The target was a glutathione S-transferase from Pseudomonadota: MADITLYHASPSRSSVTLWMLEELGVPYDIKLLKLSEGDQLKPDYLAINPMGKVPAIKHNDVVITESAAICTYLADAFPEKKLNVPLGDARRGPYLKWLFFGPGCFEPAVIDRAAPRKEEARRAMLGYGDFDTVMNVVAKAVEKGPWILGEQFTAADVVIGSNVRWGTIFKLVPERPEFAAYSARIAARPAAQRAEAKDNELKDK

The starting binder was a nanobody of 115 residues: QVQLQESGGGLVQPGGSLRLSCAASGSTDGDLAMGWYRQPPGKQREWVATILSSGEIQYADSVKGRFAISRDNAKNTVYLQMNDLKPEDTAVYYCNALSLYSASWGQGTQVTVSS

Predicted complex (target, then binder):
Amino acid sequence: MADITLYHASPSRSSVTLWMLEELGVPYDIKLLKLSEGDQLKPDYLAINPMGKVPAIKHNDVVITESAAICTYLADAFPEKKLNVPLGDARRGPYLKWLFFGPGCFEPAVIDRAAPRKEEARRAMLGYGDFDTVMNVVAKAVEKGPWILGEQFTAADVVIGSNVRWGTIFKLVPERPEFAAYSARIAARPAAQRAEAKDNELKDK
Amino acid sequence: QVQLQESGGGLVQPGGSLRLSCAASGSTDGDLAMGWYRQPPGKQREWVATILSSGEIQYADSVKGRFAISRDNAKNTVYLQMNDLKPEDTAVYYCNALSLYSASWGQGTQVTVSS
Repeated sequence: MADITLYHASPSRSSVTLWMLEELGVPYDIKLLKLSEGDQLKPDYLAINPMGKVPAIKHNDVVITESAAICTYLADAFPEKKLNVPLGDARRGPYLKWLFFGPGCFEPAVIDRAAPRKEEARRAMLGYGDFDTVMNVVAKAVEKGPWILGEQFTAADVVIGSNVRWGTIFKLVPERPEFAAYSARIAARPAAQRAEAKDNELKDK
Repeated sequence: QVQLQESGGGLVQPGGSLRLSCAASGSTDGDLAMGWYRQPPGKQREWVATILSSGEIQYADSVKGRFAISRDNAKNTVYLQMNDLKPEDTAVYYCNALSLYSASWGQGTQVTVSS
């Protein structure tokens, strides 16, 4: 069976990967890191991810880092779980766009709004442009539902859904009916509930 | 990591006021926001107010105009001024500190509004 280890801190960005693994329903092990103790900066973890960050996975002998890349890899590695959009499908392009949009546009826009830089960066200097545009683009994409590409739930929803759900719950993004509805649909998924329960169990360890 | 300590709760009559405090100690690196949530008796925890590191503030509709969140960066403390309190404001009030995908919570302080 799958020999997957998730290098995880609970909760953190690696919770996205935890949710992805629960959606897949494949066996995995957790190697828990305590970020407060600097586990992510110790030599044996830096040999796994020289960025000193979670998540990382090891699948057999292959190490994959970067949260969205991990989700993309896992979806393609288990195509029978139908969480990917395969090569040759016309939706593959938009699917990949959303996987990159999370870490490349959504996350930076939220961080910059919540904790502005000393000097304002101009729209032309930032790959994501501006916060309001990013929010409007995602809101439009999820407004009709159920999922960001339409009827099929994919890894794109794991990546963007994590962004929207955390942002909505903790008021890091504007309150919008589209986001509230999308977040509620995600919260109703059994895999999302299992991932949250696992994080709650692990945060005290 | 950050440790959070709430204070200022208590028993108050309807129409009264209370000021809650949330002192943060330890590492606050990476925090994007601080907020107040409350858990009424027998109900799920609900959002009250958020203050972003930018200073931008948001309130739940049920408390707008009555509650005010503020921050004293020198003391690393967030406040919730609660005015015109109503029995439905009775709850355990929790503060939190947020980074991306991570939240730290205090132990909570009880607010009881009754005649």

The site was largely helical and comprised the target's Pro11 to Val16, Phe106 to Pro116, and Ser162 to Leu172. At the outset, the binder's CDR1 and CDR2 lay around target Ala114, with binder Glu56 forming a salt bridge to target Arg113. CDR3 reached target Arg13, Glu107 and Asn163, while framework residues met target Ile169 to Lys171.

All structures here were modelled, and every effect on binding is a prediction rather than a measurement. Numbering is sequential along each chain, not by an antibody scheme. Mutations were always in the binder, and each candidate was made from and compared with the reference, the best design up to that point.

Leu32→Tyr + Ser53→Arg was predicted to impair binding severely. In CDR1, Leu32 had rested against target Ile111, Ala114 and Leu172; tyrosine exchanged Leu172 for Ala115. Arg53 in CDR2 kept the serine's backbone hydrogen bond to target Ala114, but framework Trp105 lost target Phe170. The larger ring may have fitted the leucine's hydrophobic niche poorly.

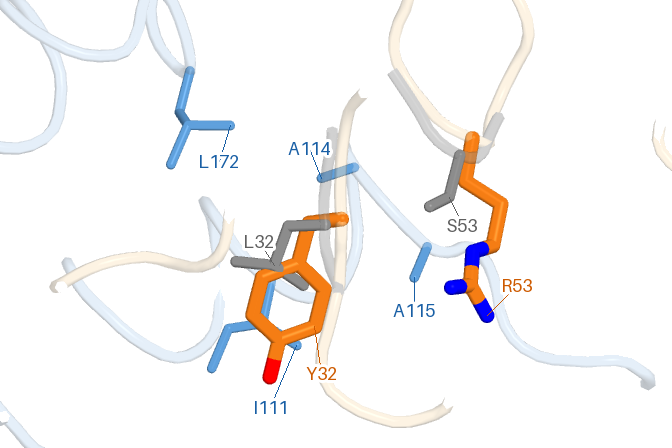
Leu32→Tyr + Ser53→Arg near target Ile111, Ala114 and Leu172, with old side chains gray, new ones orange and target residues blue. Each close-up shows one of several predicted models, with close polar atoms joined by dashes; the text goes by what most predictions agree on, which may be fewer bonds.

Leu52→Ile + Tyr101→Leu + Ser102→Tyr was computed to be highly unfavorable, and the binder could not be placed reliably. Leu52 had touched target Ala114, while Tyr101 in CDR3 had lain against target Ser12, Arg13, Val16 and Ser162 and hydrogen-bonded to Asn163. Ser102 had only grazed the surface. No single mutation could be blamed.

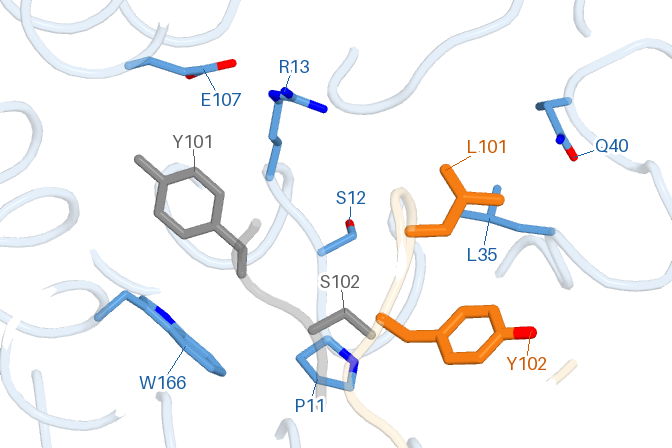
Tyr101→Leu + Ser102→Tyr, overlaid on the reference pose, near target Pro11, Ser12 and Arg13.

With Leu32→Lys + Thr50→Val + Tyr101→Asn, the modelled interface deteriorated sharply, leaving no dependable binding geometry. Lysine brought a charge to a position with nonpolar neighbors, and asparagine offered much less surface than tyrosine. Either could have mattered, as could the change at CDR2 Thr50, beside target Lys171.

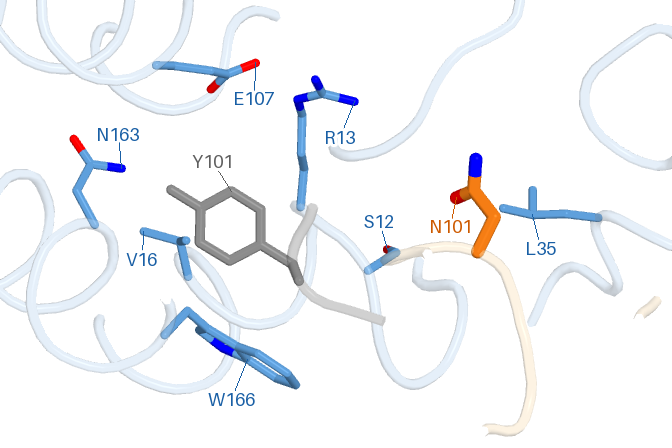
Tyr101→Asn, overlaid on the reference pose, near target Ser12, Arg13 and Asn163.

Leu32→Ser + Asn96→Trp was strongly disfavored by the calculation, which found no convincing placement. Serine was probably too small and polar to cover target Ile111 and Leu172. Tryptophan meanwhile added considerable bulk at the base of CDR3, where Asn96 had just brushed target Phe170.

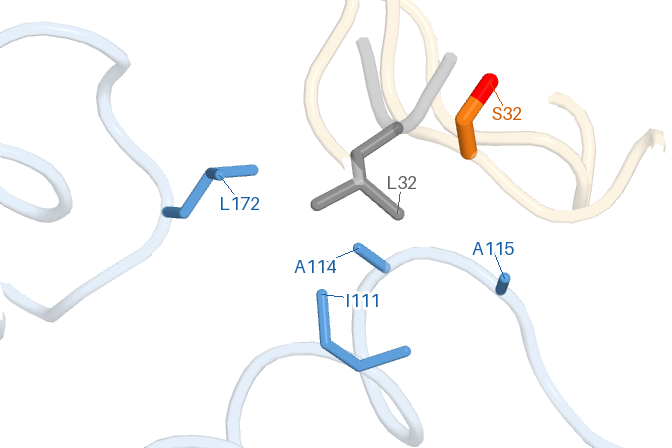
Leu32→Ser beside target Ile111, Ala114 and Leu172.

For Ser54→Met + Glu56→Tyr in CDR2, the predicted effect was strongly negative, and the arrangement of the complex became uncertain. Ser54 had bonded through its backbone to target Ala114 and touched Pro116. Methionine could in principle keep that bond, whereas tyrosine could not replace the charge that paired Glu56 with target Arg113.

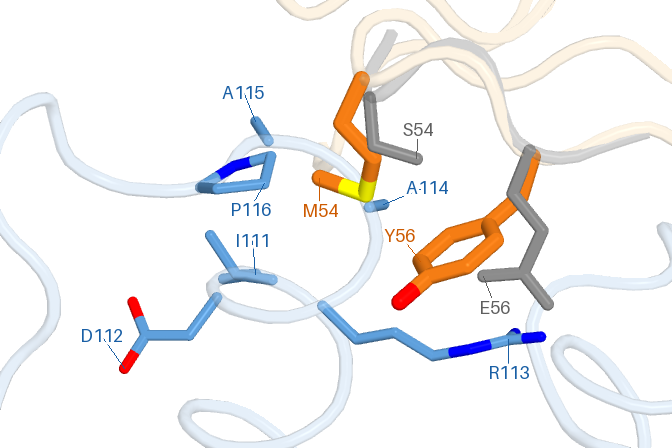
Ser54→Met + Glu56→Tyr, overlaid on the reference pose, near target Arg113, Ala114 and Pro116.

Thr50→Gln + Leu100→Tyr was predicted to improve binding and became the reference. In CDR3, Leu100 had touched target Glu107 and Ile111; tyrosine also reached Val110 and Trp166 and hydrogen-bonded to Asn163, suggesting that there had been room to fill. Gln50 bonded to the backbone of target Phe170 and Lys171. Binder Tyr101 and Ser102 gained hydrogen bonds too, although framework Tyr37 and Trp105 lost contacts. The two mutations shared the credit.

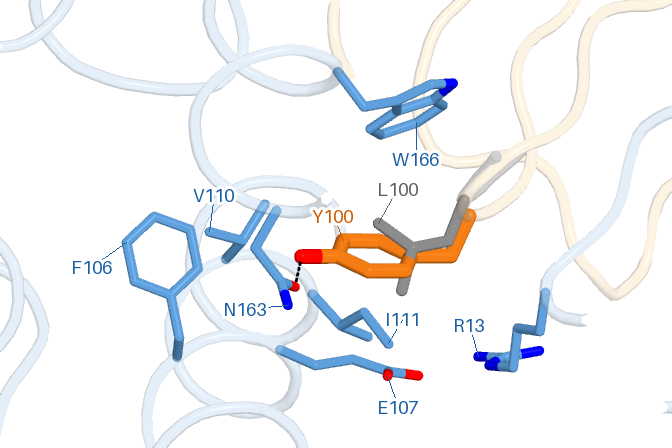
Leu100→Tyr among target Glu107, Val110, Ile111, Asn163 and Trp166.

The modelled interface improved with Leu98→Val + Tyr100→Trp, and both mutations were carried forward. Tryptophan extended the tyrosine's packing to target Arg13, Phe106, Asn163 and Leu172, and hydrogen-bonded to Glu107 instead of Asn163. Its broad ring and NH donor seemed well suited to a hydrophobic pocket with an acidic edge. The smaller Val98 kept target Phe170 and traded Leu172 for Trp166, perhaps making room for the indole. Binder Tyr37 regained its bond to the backbone of target Ile169.

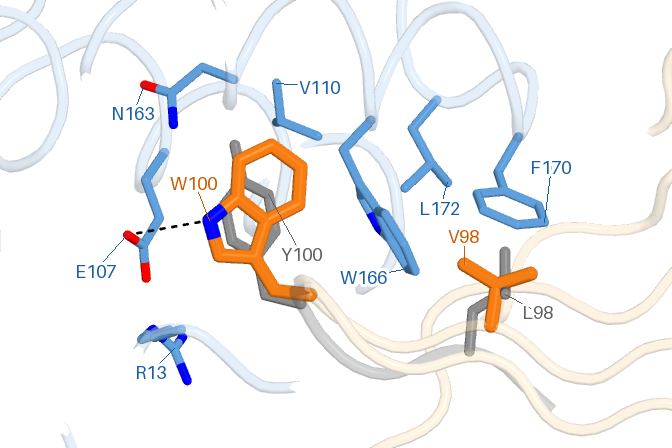
Leu98→Val + Tyr100→Trp near target Glu107, Trp166, Phe170 and Leu172.

Trp100→Gln + Ser102→Pro was computed to be very unfavorable. Glutamine hydrogen-bonded to target Arg13 and still touched Ile111, but gave up the rest of the pocket. Pro102 settled against target Pro11 and Ser12, while binder Gln58 lost its bond to the backbone of target Lys171. The new polar contact apparently could not repay the lost aromatic surface.

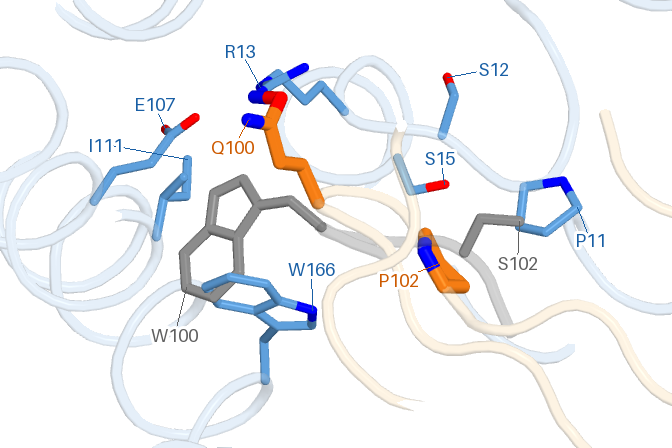
Trp100→Gln + Ser102→Pro near target Pro11, Arg13, Glu107 and Trp166.

The predicted effect of Ser54→Lys + Ser99→Asp was negative. Both residues kept their backbone hydrogen bonds, Lys54 to target Ala114 and Asp99 in CDR3 to target Trp166, but neither charge found a partner. Binder Trp100 slipped away from target Ile111. These small changes did not clearly explain the result.

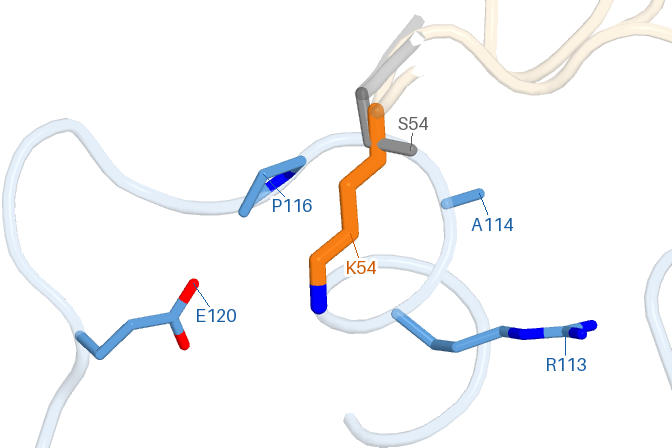
Ser54→Lys near target Arg113, Ala114 and Pro116.

Leu32→Phe + Glu56→Gly was predicted to weaken binding greatly, and no trustworthy complex emerged. Glycine removed the carboxylate facing target Arg113. Phenylalanine preserved the hydrophobic character of position 32, but its rigid ring may not have fitted against target Ile111 and Ala114.

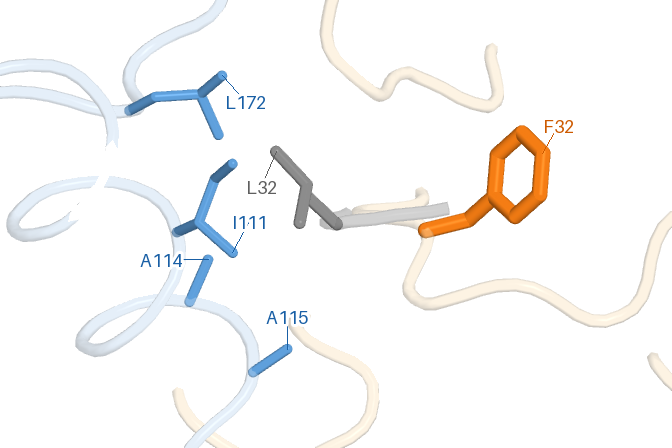
Leu32→Phe, overlaid on the reference pose, near target Ile111, Ala114 and Leu172.

The calculation heavily disfavored Ser53→Gly + Tyr101→Arg + Ala103→Val. Gly53 kept the backbone bond to target Ala114 but no longer touched Ala115. Arg101 retained only target Arg13 and Trp166, losing the tyrosine's other packing and all its hydrogen bonds; a positive charge beside Arg13 was a plausible liability. Val103 in CDR3 met target Trp166 and Phe170 just as alanine had.

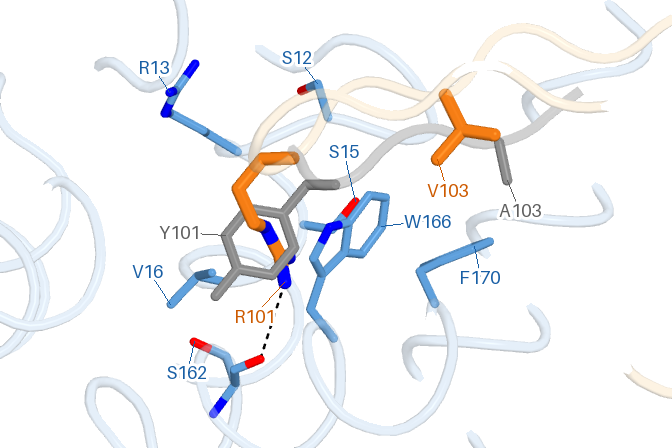
Tyr101→Arg + Ala103→Val near target Ser12, Arg13, Trp166 and Phe170.

Leu32→Trp + Leu52→Tyr + Tyr101→Phe had a large negative predicted effect, with the binder's position left unresolved. Both leucines had bordered target Ala114, so replacing them with aromatic rings may have crowded that surface. The smaller change, removal of the Tyr101 hydroxyl, could not be judged separately.

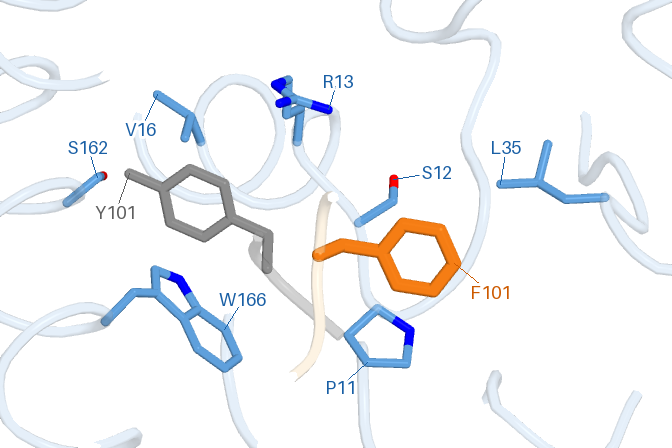
Tyr101→Phe near target Ser12, Arg13, Ser162 and Trp166.

Gln50→Tyr + Ser54→Val + Trp100→Gly was computed to be deeply unfavorable and gave no reliable docking geometry. Glycine stripped away the side chain that had filled the space among target Glu107, Val110 and Trp166. This was a likely cause, though the CDR2 mutations near target Lys171 and Pro116 may have contributed.

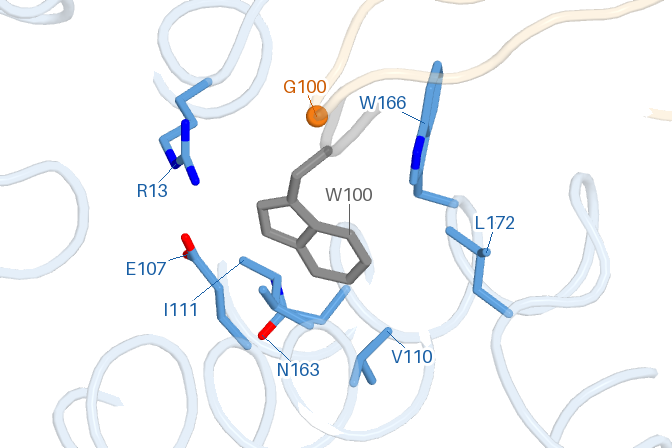
Trp100→Gly, overlaid on the reference pose, among target Glu107, Val110 and Trp166.

Under Glu56→Gly + Tyr101→Gly, the modelled interface deteriorated drastically, and the binder had no well-defined position. The pair deleted both the salt bridge to target Arg113 and the ring lying along target Ser12 and Arg13. The glycines may also have loosened their loops.

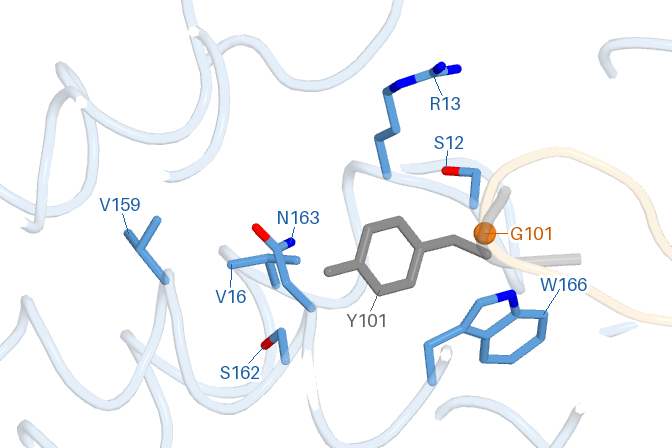
Tyr101→Gly, overlaid on the reference pose, near target Ser12, Arg13 and Asn163.

Leu32→His + Tyr101→Phe was predicted to impair binding markedly. Histidine made no lasting contact with the target, and binder Leu52 came away from target Arg113 and Ala114. Phe101 kept the tyrosine's packing and its backbone bond to target Ser12, but lost the hydrogen bonds to Ser162 and Asn163. Both the hydrophobic patch and the polar network had thus changed, and their costs were not separable.

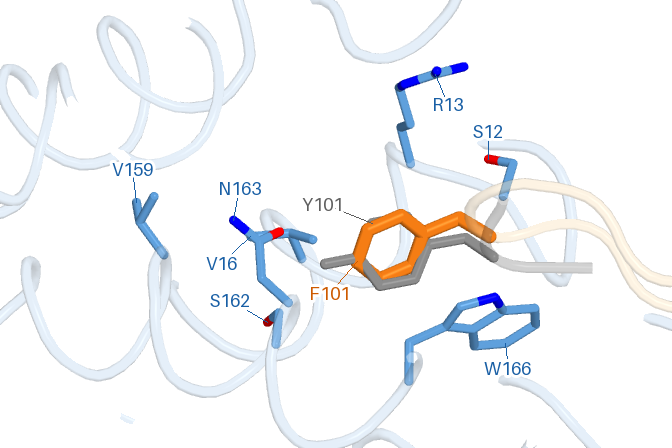
Tyr101→Phe near target Val16, Ser162, Asn163 and Trp166.

Ser99→Asp + Trp100→Phe was strongly disfavored by the calculation. Phenylalanine still touched target Phe106, Glu107, Val110 and Leu172, but missed Arg13, Ile111, Asn163 and Trp166 and had no donor for Glu107. Asp99 this time lost the backbone bond to target Trp166. Aromatic character alone seemed insufficient at position 100, although the aspartate had also appeared in an earlier unfavorable candidate.

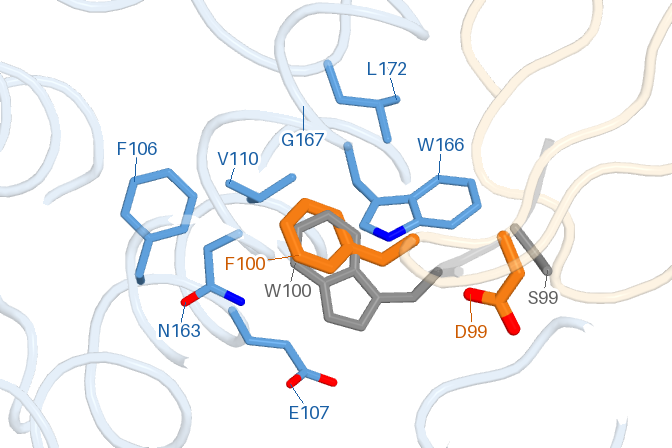
Ser99→Asp + Trp100→Phe near target Phe106, Glu107 and Trp166.

Gln50→Thr + Ser53→Ala + Tyr101→Met was computed to be favorable and became the reference. The restored Thr50 touched target Lys171 without bonding to Phe170, and Ala53 kept the serine's contacts. Met101 retained the backbone bond to target Ser12 and packing against Ser12, Arg13, Ser162 and Trp166, but lost Val16 and the hydrogen bonds to Ser162 and Asn163. Those bonds were therefore dispensable in this combination. Binder Asn96 gained target Phe170, and Ser102 bonded to the backbone of target Pro11. Flexible methionine may have let CDR3 settle better, but no mutation was isolated.

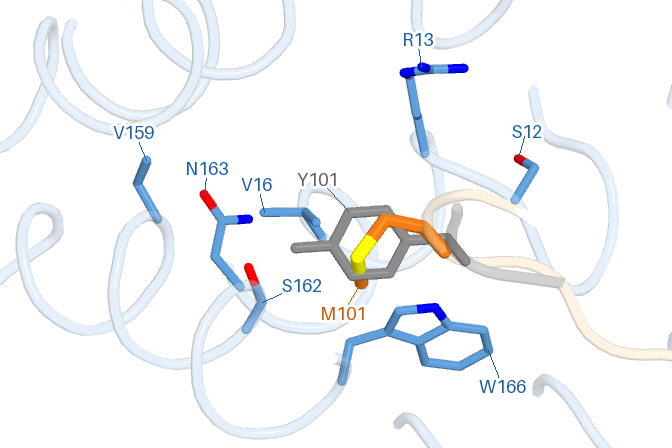
Tyr101→Met near target Ser12, Arg13, Ser162 and Trp166.

Ser54→Tyr + Met101→Ala + Ser102→Tyr had a strongly negative predicted effect. Ala101 touched only target Arg13 and lost the backbone bond to Ser12. Tyr102 leaned on target Pro11 instead of hydrogen-bonding to it, and binder Trp100 lost target Arg13. Tyr54 added some packing on target Ala114, apparently too little to offset the looser hold of CDR3.

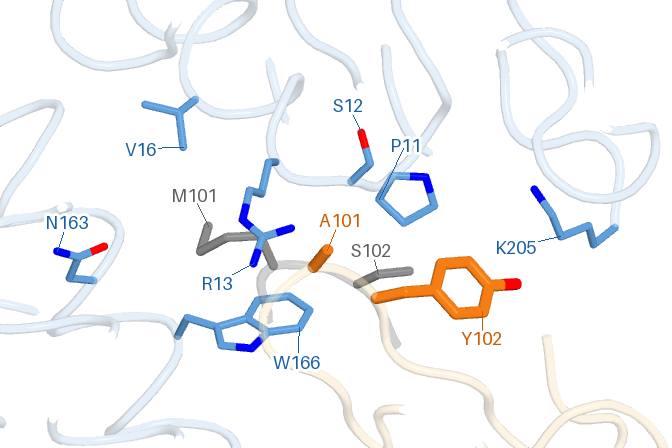
Met101→Ala + Ser102→Tyr near target Pro11, Ser12, Arg13 and Trp166.

The best design overall carried Ser53→Ala + Leu98→Val + Leu100→Trp + Tyr101→Met. It was predicted to bind far better than the start, with a confidently modelled interface. Its sequence was: QVQLQESGGGLVQPGGSLRLSCAASGSTDGDLAMGWYRQPPGKQREWVATILASGEIQYADSVKGRFAISRDNAKNTVYLQMNDLKPEDTAVYYCNAVSWMSASWGQGTQVTVSS

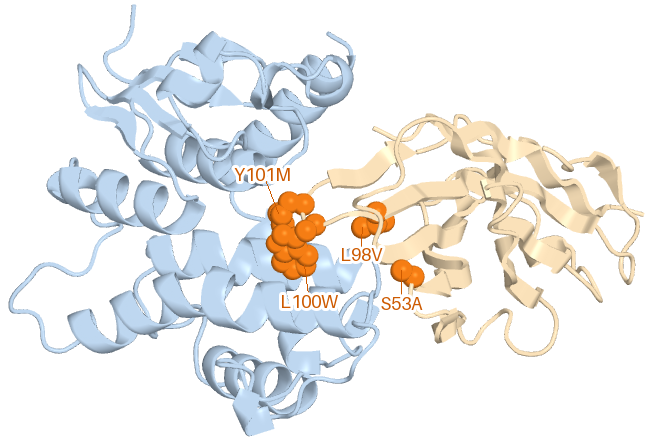
The final complex, with the target pale blue, the binder pale orange and side chains that differ from the start as orange spheres.

The predictions favored a CDR3 anchored by tryptophan at binder position 100, filling the pocket lined by target Phe106, Val110, Ile111, Trp166 and Leu172 and hydrogen-bonding to Glu107. Beside it, they favored a sizeable uncharged residue at 101, methionine in the best design, lying along target Ser12 and Arg13. Compact Val98 and Ala103 covered target Trp166 and Phe170, while serines at 99 and 102 supplied hydrogen bonds.

Outside CDR3, the calculations favored keeping Leu32 and Leu52 against target Ala114, small residues at 53 and 54 with backbone bonds to that alanine, and the acidic Glu56 opposite target Arg113. Binder Tyr37, Trp47, Thr50, Gln58 and Trp105 held the target's Ile169 to Lys171 edge. Candidates were disfavored when they replaced Leu32 with an aromatic or polar residue, neutralized Glu56, shrank Trp100, charged position 99, or made position 101 tiny or positive. Because mutations always came in groups, these preferences remained inferences from recurring patterns.